An aspartate in a loop of the target, an excisionase from Niabella, lay at the edge of a largely nonpolar site formed by helix and strand residues. The binder was a 126-residue nanobody, numbered here sequentially along its chain. All structures and outcomes are model-based predictions, and none was tested experimentally.

Target sequence, possibly a single domain: MNPAKPYTLVMIPAEEWQALKDQLQQIREELRHQREQYKEPGITADYILASVFMKAVDIKKSKLYELIAENKIKTVKKSRHLYVLATEVKRYFTDPDIR

Starting nanobody: QVQLQESGGGLVQAGGSLRLSCAASGNTPSLLKMGWYRQAPGKERELVASILGETATRYADSVKGRFTISRDNAKNTVYLQMNSLKPEDTAVYYCAALQLVPSPYNPSALSASEYWGQGTQVTVSS

Here is the predicted structure of the unmutated complex.
């Protein structure tokens, strides 16, 4: 077992260090608050309905199943509904290899 | 609810330009995608251009290099700059938006509501 080493690579007085940590925490909370203002209950969800994916990228069901069969998009089936990983929408717009 | 209002359509000679605008109002912060679709008489509605988020764009092959979609998120407005217009661009142009909402089947997943504008006529004379 190694003896504990001090992690004092920065020579900042304790009160200045605490003020910096408080500022960082305030920034973190403001970013979280801004995210909450723009959030619908599902915006942070990992998945969207496959029907939403098809509308978002303007494809029909046959193309969707082609993408699934070729392992070009990540999906999960849950409670009789098919879902697509939400990040796949932007990837479909920007990645020419998926199309 | 989200309401979409198109403007900027009209009559223009071939080779000319138009700029369409579509302003979104109502509960708009969760709009995933906005875009332009068009329908000529006797034809099915087709995608013209769409923008996902701020910068991810997609265009129909027939308009690439001539049309540019852009989005001003501060105004919740999407634009379609149409240059080098041809008579075959004649159509009613519709603005559309997808708004993310909670899935009715799984509240930890997303669904969407789809909204359409009333349409604006673009006519390109030869």
């Amino acid at each position: 077992m190694n003896p504990a080493k001090p992690y004092t690579l920065v020579m900042i007085p304790a009160e200045e260090w605490q003020a910096l940590k408080d500022q960082l925490q305030q920034i973190r909370e403001e970013l979280r608050h801004q995210r909450e203002q723009y959030k619908e209950p599902g915006i942070t969800a990992d998945y969207i309905l496959a029907s939403v994916f098809m509308k978002a990228v303007d494809i029909k069901k046959s193309k969707l199943y082609e993408l699934i069969a070729e392992n070009k998009i990540k999906t999960v089936k849950k409670s009789r509904h098919l879902y697509v990983l939400a990040t796949e929408v932007k990837r479909y717009f920007t990645d020419p290899d998926i199309r | 609810q989200v309401q979409l209002q198109e403007s900027g359509g009209g009559l223009v000679q071939a080779g000319g330009s138009l700029r369409l605008s579509c302003a979104a109002s109502g509960n708009t912060p969760s709009l995933l995608k906005m875009g332009w679709y068009r329908q000529a008489p006797g034809k099915e509605r087709e995608l013209v251009a769409s923008i996902l988020g701020e910068t991810a764009t997609r265009y129909a092959d027939s308009v690439k290099g001539r049309f540019t979609i852009s989005r001003d998120n501060a105004k919740n407005t999407v634009y379609l700059q149409m240059n080098s217009l041809k008579p075959e661009d004649t159509a009613v142009y519709y603005c559309a938006a997808l708004q993310l909402v909670p899935s009715p089947y799984n509240p930890s997943a997303l669904s969407a509501s789809e909204y359409w504008g009333q349409g604006t006529q673009v006519t390109v004379s030869s």

That aspartate, target D58, initially formed a salt bridge with binder K33 and a hydrogen bond with binder Y37. The binder's CDR2 covered target V89 and F93, while CDR3 paired with the backbone of target Y47 and L49. Each design was built from the best one so far, the incumbent, and compared with it.

## Design 1: T57M + S108R

The T57M + S108R variant was predicted to bind about as well as the starting nanobody, which remained the incumbent. In CDR2, T57 had grazed target F93, whereas methionine found no steady partner. In CDR3, R108 added faint contacts with target G42 and T44 to those serine had made with A45 and D46. The binder moved, but neither longer side chain gained a firm hold.

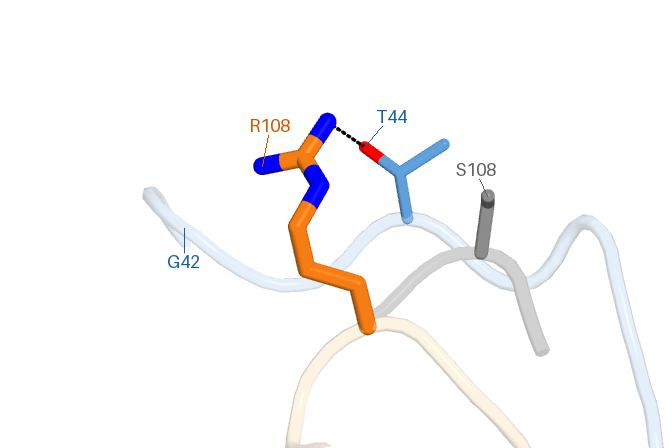
S108R near target G42 and T44, with the old side chain gray, the new one orange and target residues blue. In every panel, a dashed line is a polar contact in that particular model; the discussion ignores those that don't recur across predictions.

## Design 2: R58N + S108R

Following R58N + S108R, the modelled complex was more stable, and both swaps were kept. In CDR2, R58 had hydrogen-bonded to the target V57 backbone and leaned on F93, but lay near the like charge of target R99. Asparagine removed that charge and hydrogen-bonded to target D58. R108 only brushed target A45, D46 and Y47. The binder shifted, and its L52 reached target A56. This design alone could not apportion the gain between the swaps.

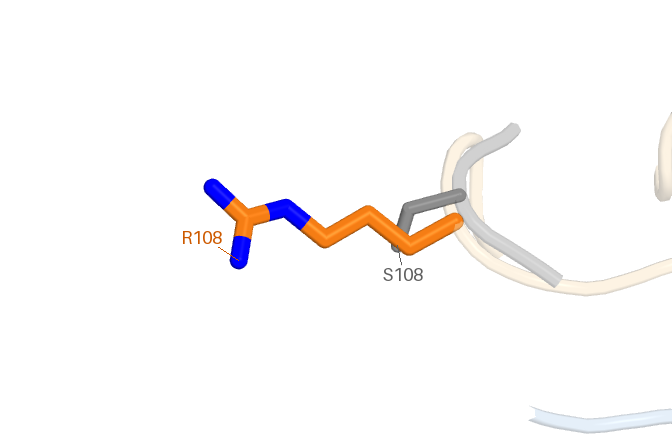
S108R, with no target residue close enough to be drawn.

## Design 3: S111D

S111D was predicted to benefit binding and joined the incumbent. Serine at this CDR3 position had skimmed target L49 and V52, while aspartate rested against L49. No salt bridge appeared, so a closer fit was a likelier explanation than charge pairing.

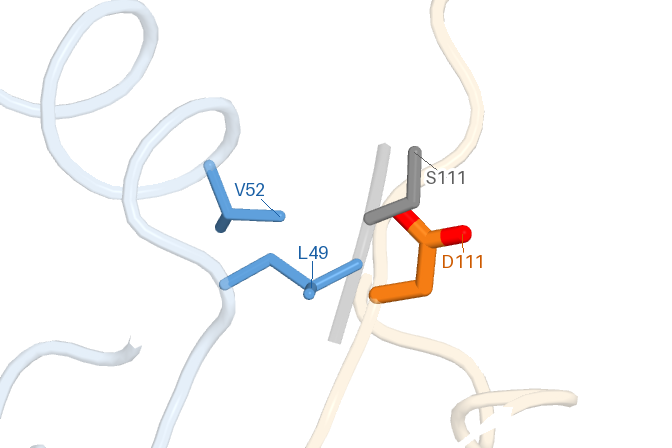
S111D beside target L49 and V52.

## Design 4: L52G

According to the prediction, L52G bound far worse than the incumbent and was discarded. The CDR2 leucine had nestled among target A56, V89 and F93, and with glycine the binder could not be placed reliably. Removing the side chain probably left this hydrophobic patch uncovered.

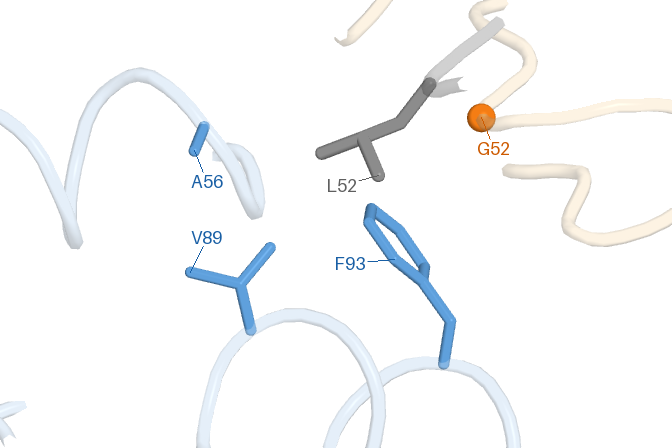
L52G with target A56, V89 and F93.

## Design 5: S30L + D111S

After S30L + D111S, the computed complex was much less stable, and neither swap was retained. In CDR1, S30 had lacked a steady partner, and leucine merely grazed target Q23. Restoring S111 loosened the contact with target L49, and the binder shifted. Design 3 suggested that the reversion contributed, but the share due to L30 was unknown.

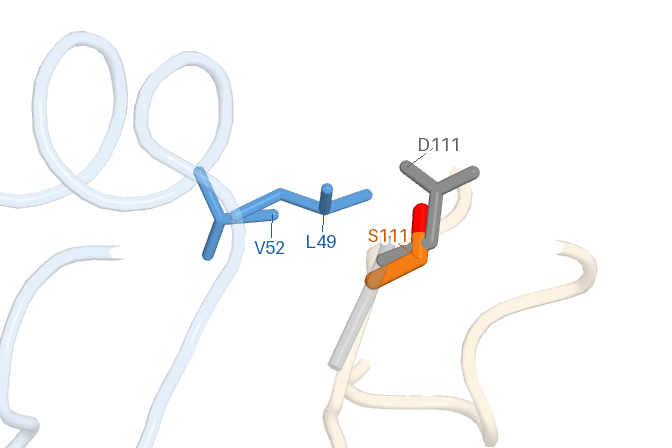
D111S near target L49 and V52, with the old binder laid onto the new pose.

## Design 6: N58R

Applied alone, N58R was predicted to be detrimental, so asparagine stayed. In the incumbent, N58 now touched target V57 and D58 only lightly. Arginine regained its hydrogen bond to the V57 backbone and lay against D58 and F93, moving the binder. These richer contacts did not explain the loss, although the earlier proximity to target R99 hinted at a charge penalty. The reversion supported a role for R58N in design 2.

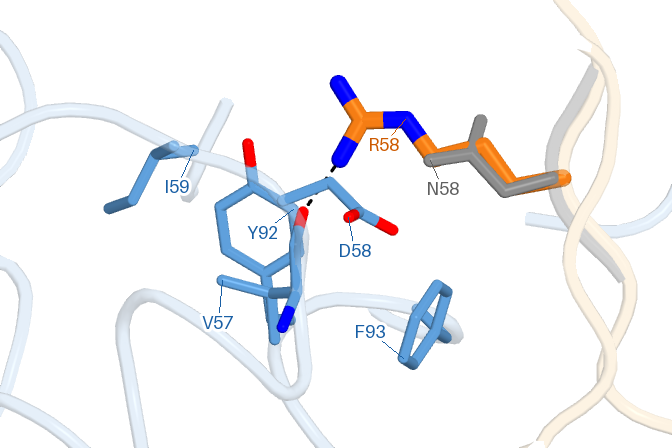
N58R among target V57, D58, I59, Y92 and F93, with the old binder laid onto the new pose.

## Design 7: S103I

The S103I variant was predicted to bind better and became the incumbent. Serine in CDR3 had scarcely reached target L49, whereas isoleucine settled against it, displacing binder Y105 as its partner. Binder L32 and L52 gained contacts with target I43 and P41, respectively, and binder N106 hydrogen-bonded to target Y83. A branched nonpolar side chain plausibly suited the leucine on this strand.

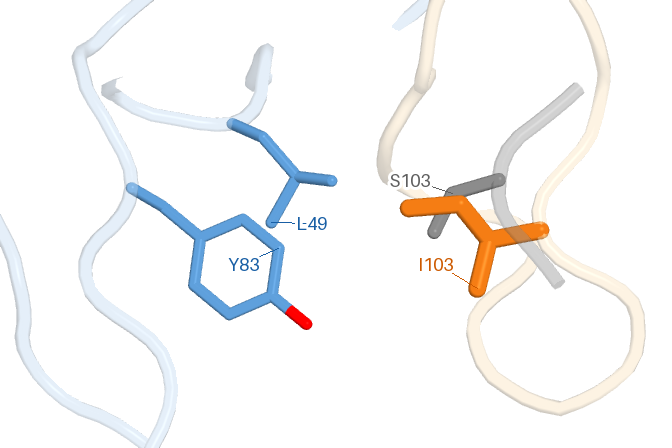
S103I beside target L49 and Y83.

## Design 8: A109L

With A109L, the modelled complex was much less stable, and alanine was retained. This small CDR3 residue had fitted against target Y47 and Y83. Leucine touched both and reached target K78, but the binder shifted. Binder I103 moved from target L49 to Y83 and binder L110 gained target I48, while the L32 contact and N106 hydrogen bond from design 7 disappeared. The space by the tyrosines was probably too tight for leucine.

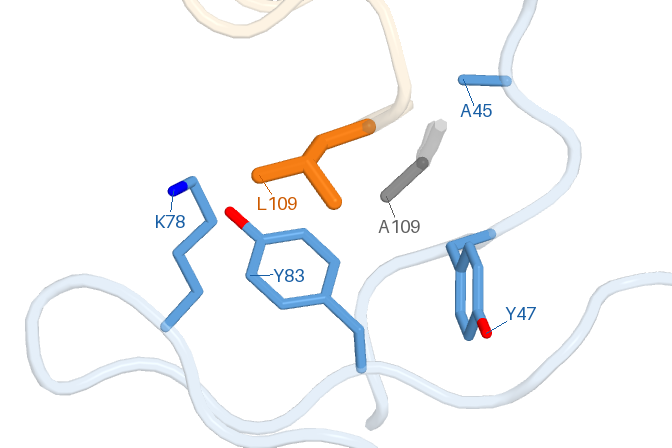
A109L among target A45, Y47, K78 and Y83, with the old binder laid onto the new pose.

## Design 9: A112G

A112G was predicted to impair binding and was dropped. The alanine methyl in CDR3 had rested on target V52, which glycine hardly reached, and binder L52 lost target P41. Reduced nonpolar contact or a more flexible loop could have been responsible.

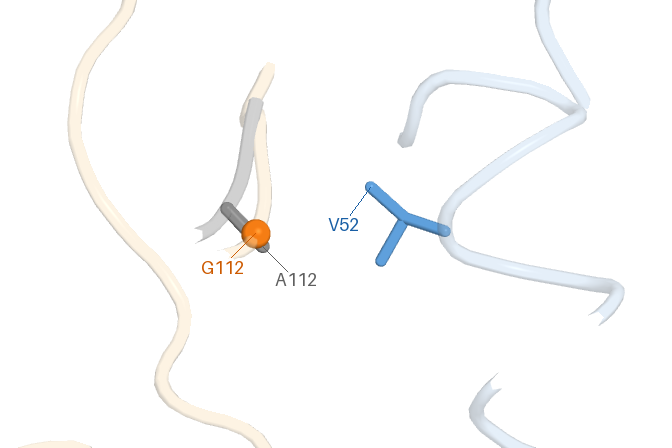
A112G next to target V52.

## Design 10: K33M + R108N

The prediction for K33M + R108N was far worse binding, leaving the incumbent unchanged. In CDR1, K33 had formed a salt bridge with target D58, hydrogen-bonded to the K55 backbone and touched A56. By now, R108 formed a salt bridge with target D46, lay against Y47 and paired with the backbone of both. The variant had no dependable binding geometry. Two positive charges facing aspartates were removed together, so neither swap could be singled out.

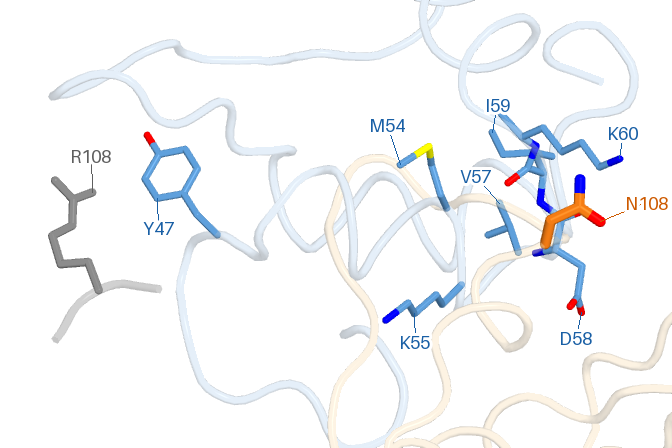
R108N, with the variant laid onto the earlier pose and target Y47, M54, K55, V57, D58, I59 and K60 drawn.

## Design 11: L110G

Following L110G, the computed complex was less stable, so leucine remained. Glycine preserved the CDR3 backbone hydrogen bonds to target Y47 and L49 but lost the contact with A45. Binder L52, N106 and A109 also lost interactions with target P41, Y83 and Y47, respectively. The side chain apparently helped seat the loop.

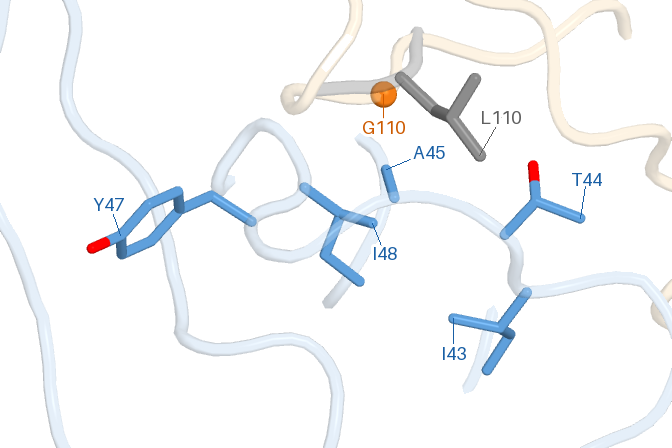
L110G near target I43, T44, A45, Y47 and I48.

## Design 12: L98V

L98V was predicted to be detrimental and was not kept. The CDR3 leucine had lain across target K55 and A56, while the shorter valine only brushed K55. New hydrogen bonds, from binder N58 to target D58 and binder Y105 to target H81, did not compensate. Reaching this helix seemed to require leucine's length.

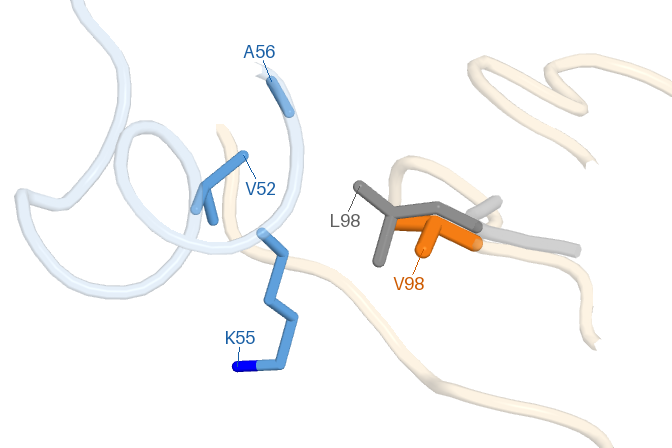
L98V facing target V52, K55 and A56.

## Design 13: L110F

According to the prediction, L110F bound worse than the incumbent and was set aside. Phenylalanine kept the backbone pairing but, like glycine, lost target A45 and the same three interactions elsewhere. The binder shifted, and its I103 gained target Y83. The rigid ring probably fitted poorly where leucine had sat.

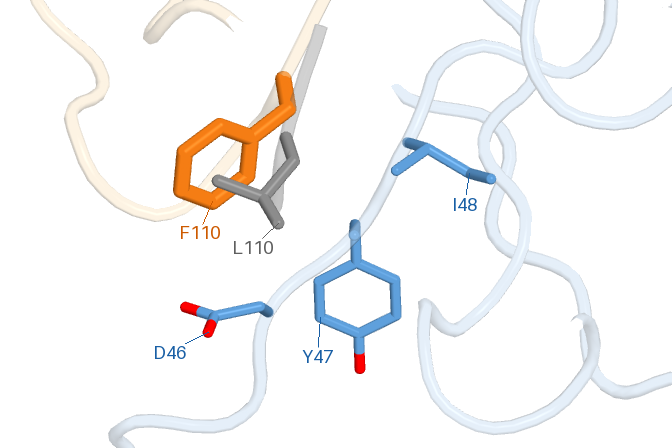
L110F near target D46, Y47 and I48, with the old binder laid onto the new pose.

## Design 14: L110E

After L110E, the modelled complex was about equally stable, and the incumbent stood. Glutamate retained the backbone pairing and the contact with target A45, adding a hydrogen bond to the T44 backbone. Binder L52 exchanged target P41 for E40. Across the residues tried at 110, fit against A45 appeared to matter more than hydrophobicity.

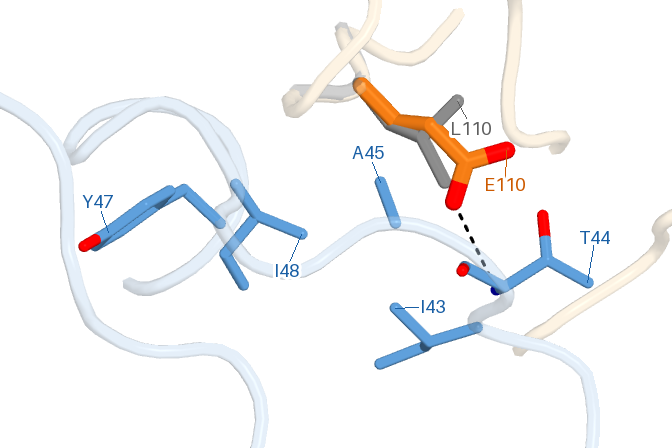
L110E near target I43, T44, A45, Y47 and I48.

## Design 15: K33Q

K33Q was predicted to be severely detrimental, and lysine was retained. With glutamine, no reliable binding arrangement emerged. A neutral amide can donate hydrogen bonds but cannot replace the salt bridge to target D58, so this isolated swap suggested that the charge was important.

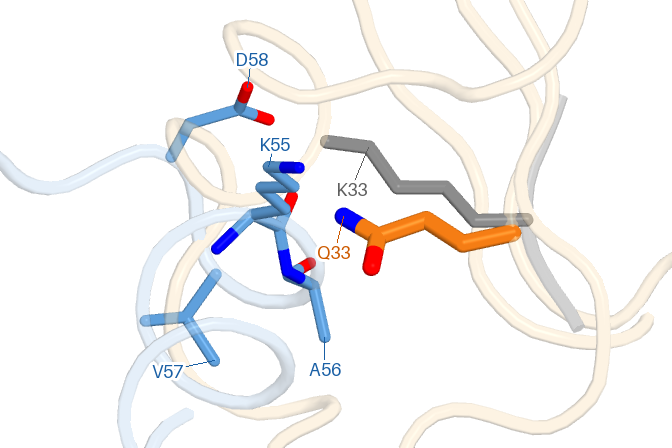
K33Q by target K55, A56, V57 and D58, with the variant laid onto the earlier pose.

## Design 16: K33R + D111I

The K33R + D111I variant was predicted to bind far worse and was discarded. Binder K33 had engaged target K55, A56 and D58, and D111 had rested on target L49, but the variant's placement was too uncertain to assign contacts. Arginine preserved the charge, so its bulkier tip, the isoleucine or both could have caused the loss.

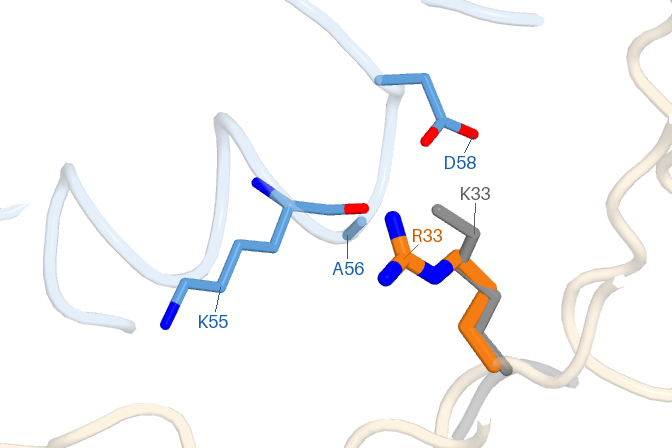
K33R by target K55, A56 and D58, with the variant laid onto the earlier pose.

## Final design

The best design overall was design 7, carrying R58N + S103I + S108R + S111D. It was predicted to bind far better than the starting nanobody, with moderate confidence in the interface.

Final sequence: QVQLQESGGGLVQAGGSLRLSCAASGNTPSLLKMGWYRQAPGKERELVASILGETATNYADSVKGRFTISRDNAKNTVYLQMNSLKPEDTAVYYCAALQLVPIPYNPRALDASEYWGQGTQVTVSS

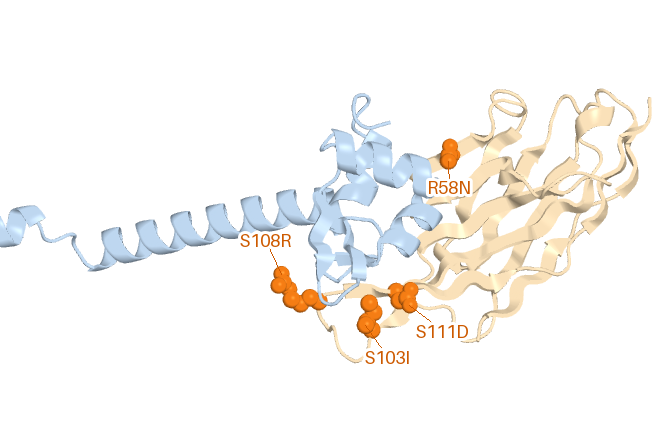
The final complex, with the target pale blue, the binder pale orange and side chains differing from the start as orange spheres.

The predictions favored a binder that met target D58 with lysine at 33, supported by hydrogen bonds from Y37 and S50. They favored leucine at 52 over target A56, V89 and F93, and leucine at 98 against the helix at target K55 and A56. Asparagine was preferred to arginine at binder position 58.

Along the target strand, they favored CDR3 backbone pairing, with isoleucine at 103 and aspartate at 111 against target L49. Binder position 110 accepted leucine or glutamate, both of which reached target A45. Alanine suited 109, by the target tyrosines, and 112, against target V52. Binder R108 paired with target D46, although its own contribution was never isolated. The changes to avoid were neutralizing K33, trimming the side chains at 52, 98, 110 or 112, and adding bulk at 109 or a phenyl ring at 110.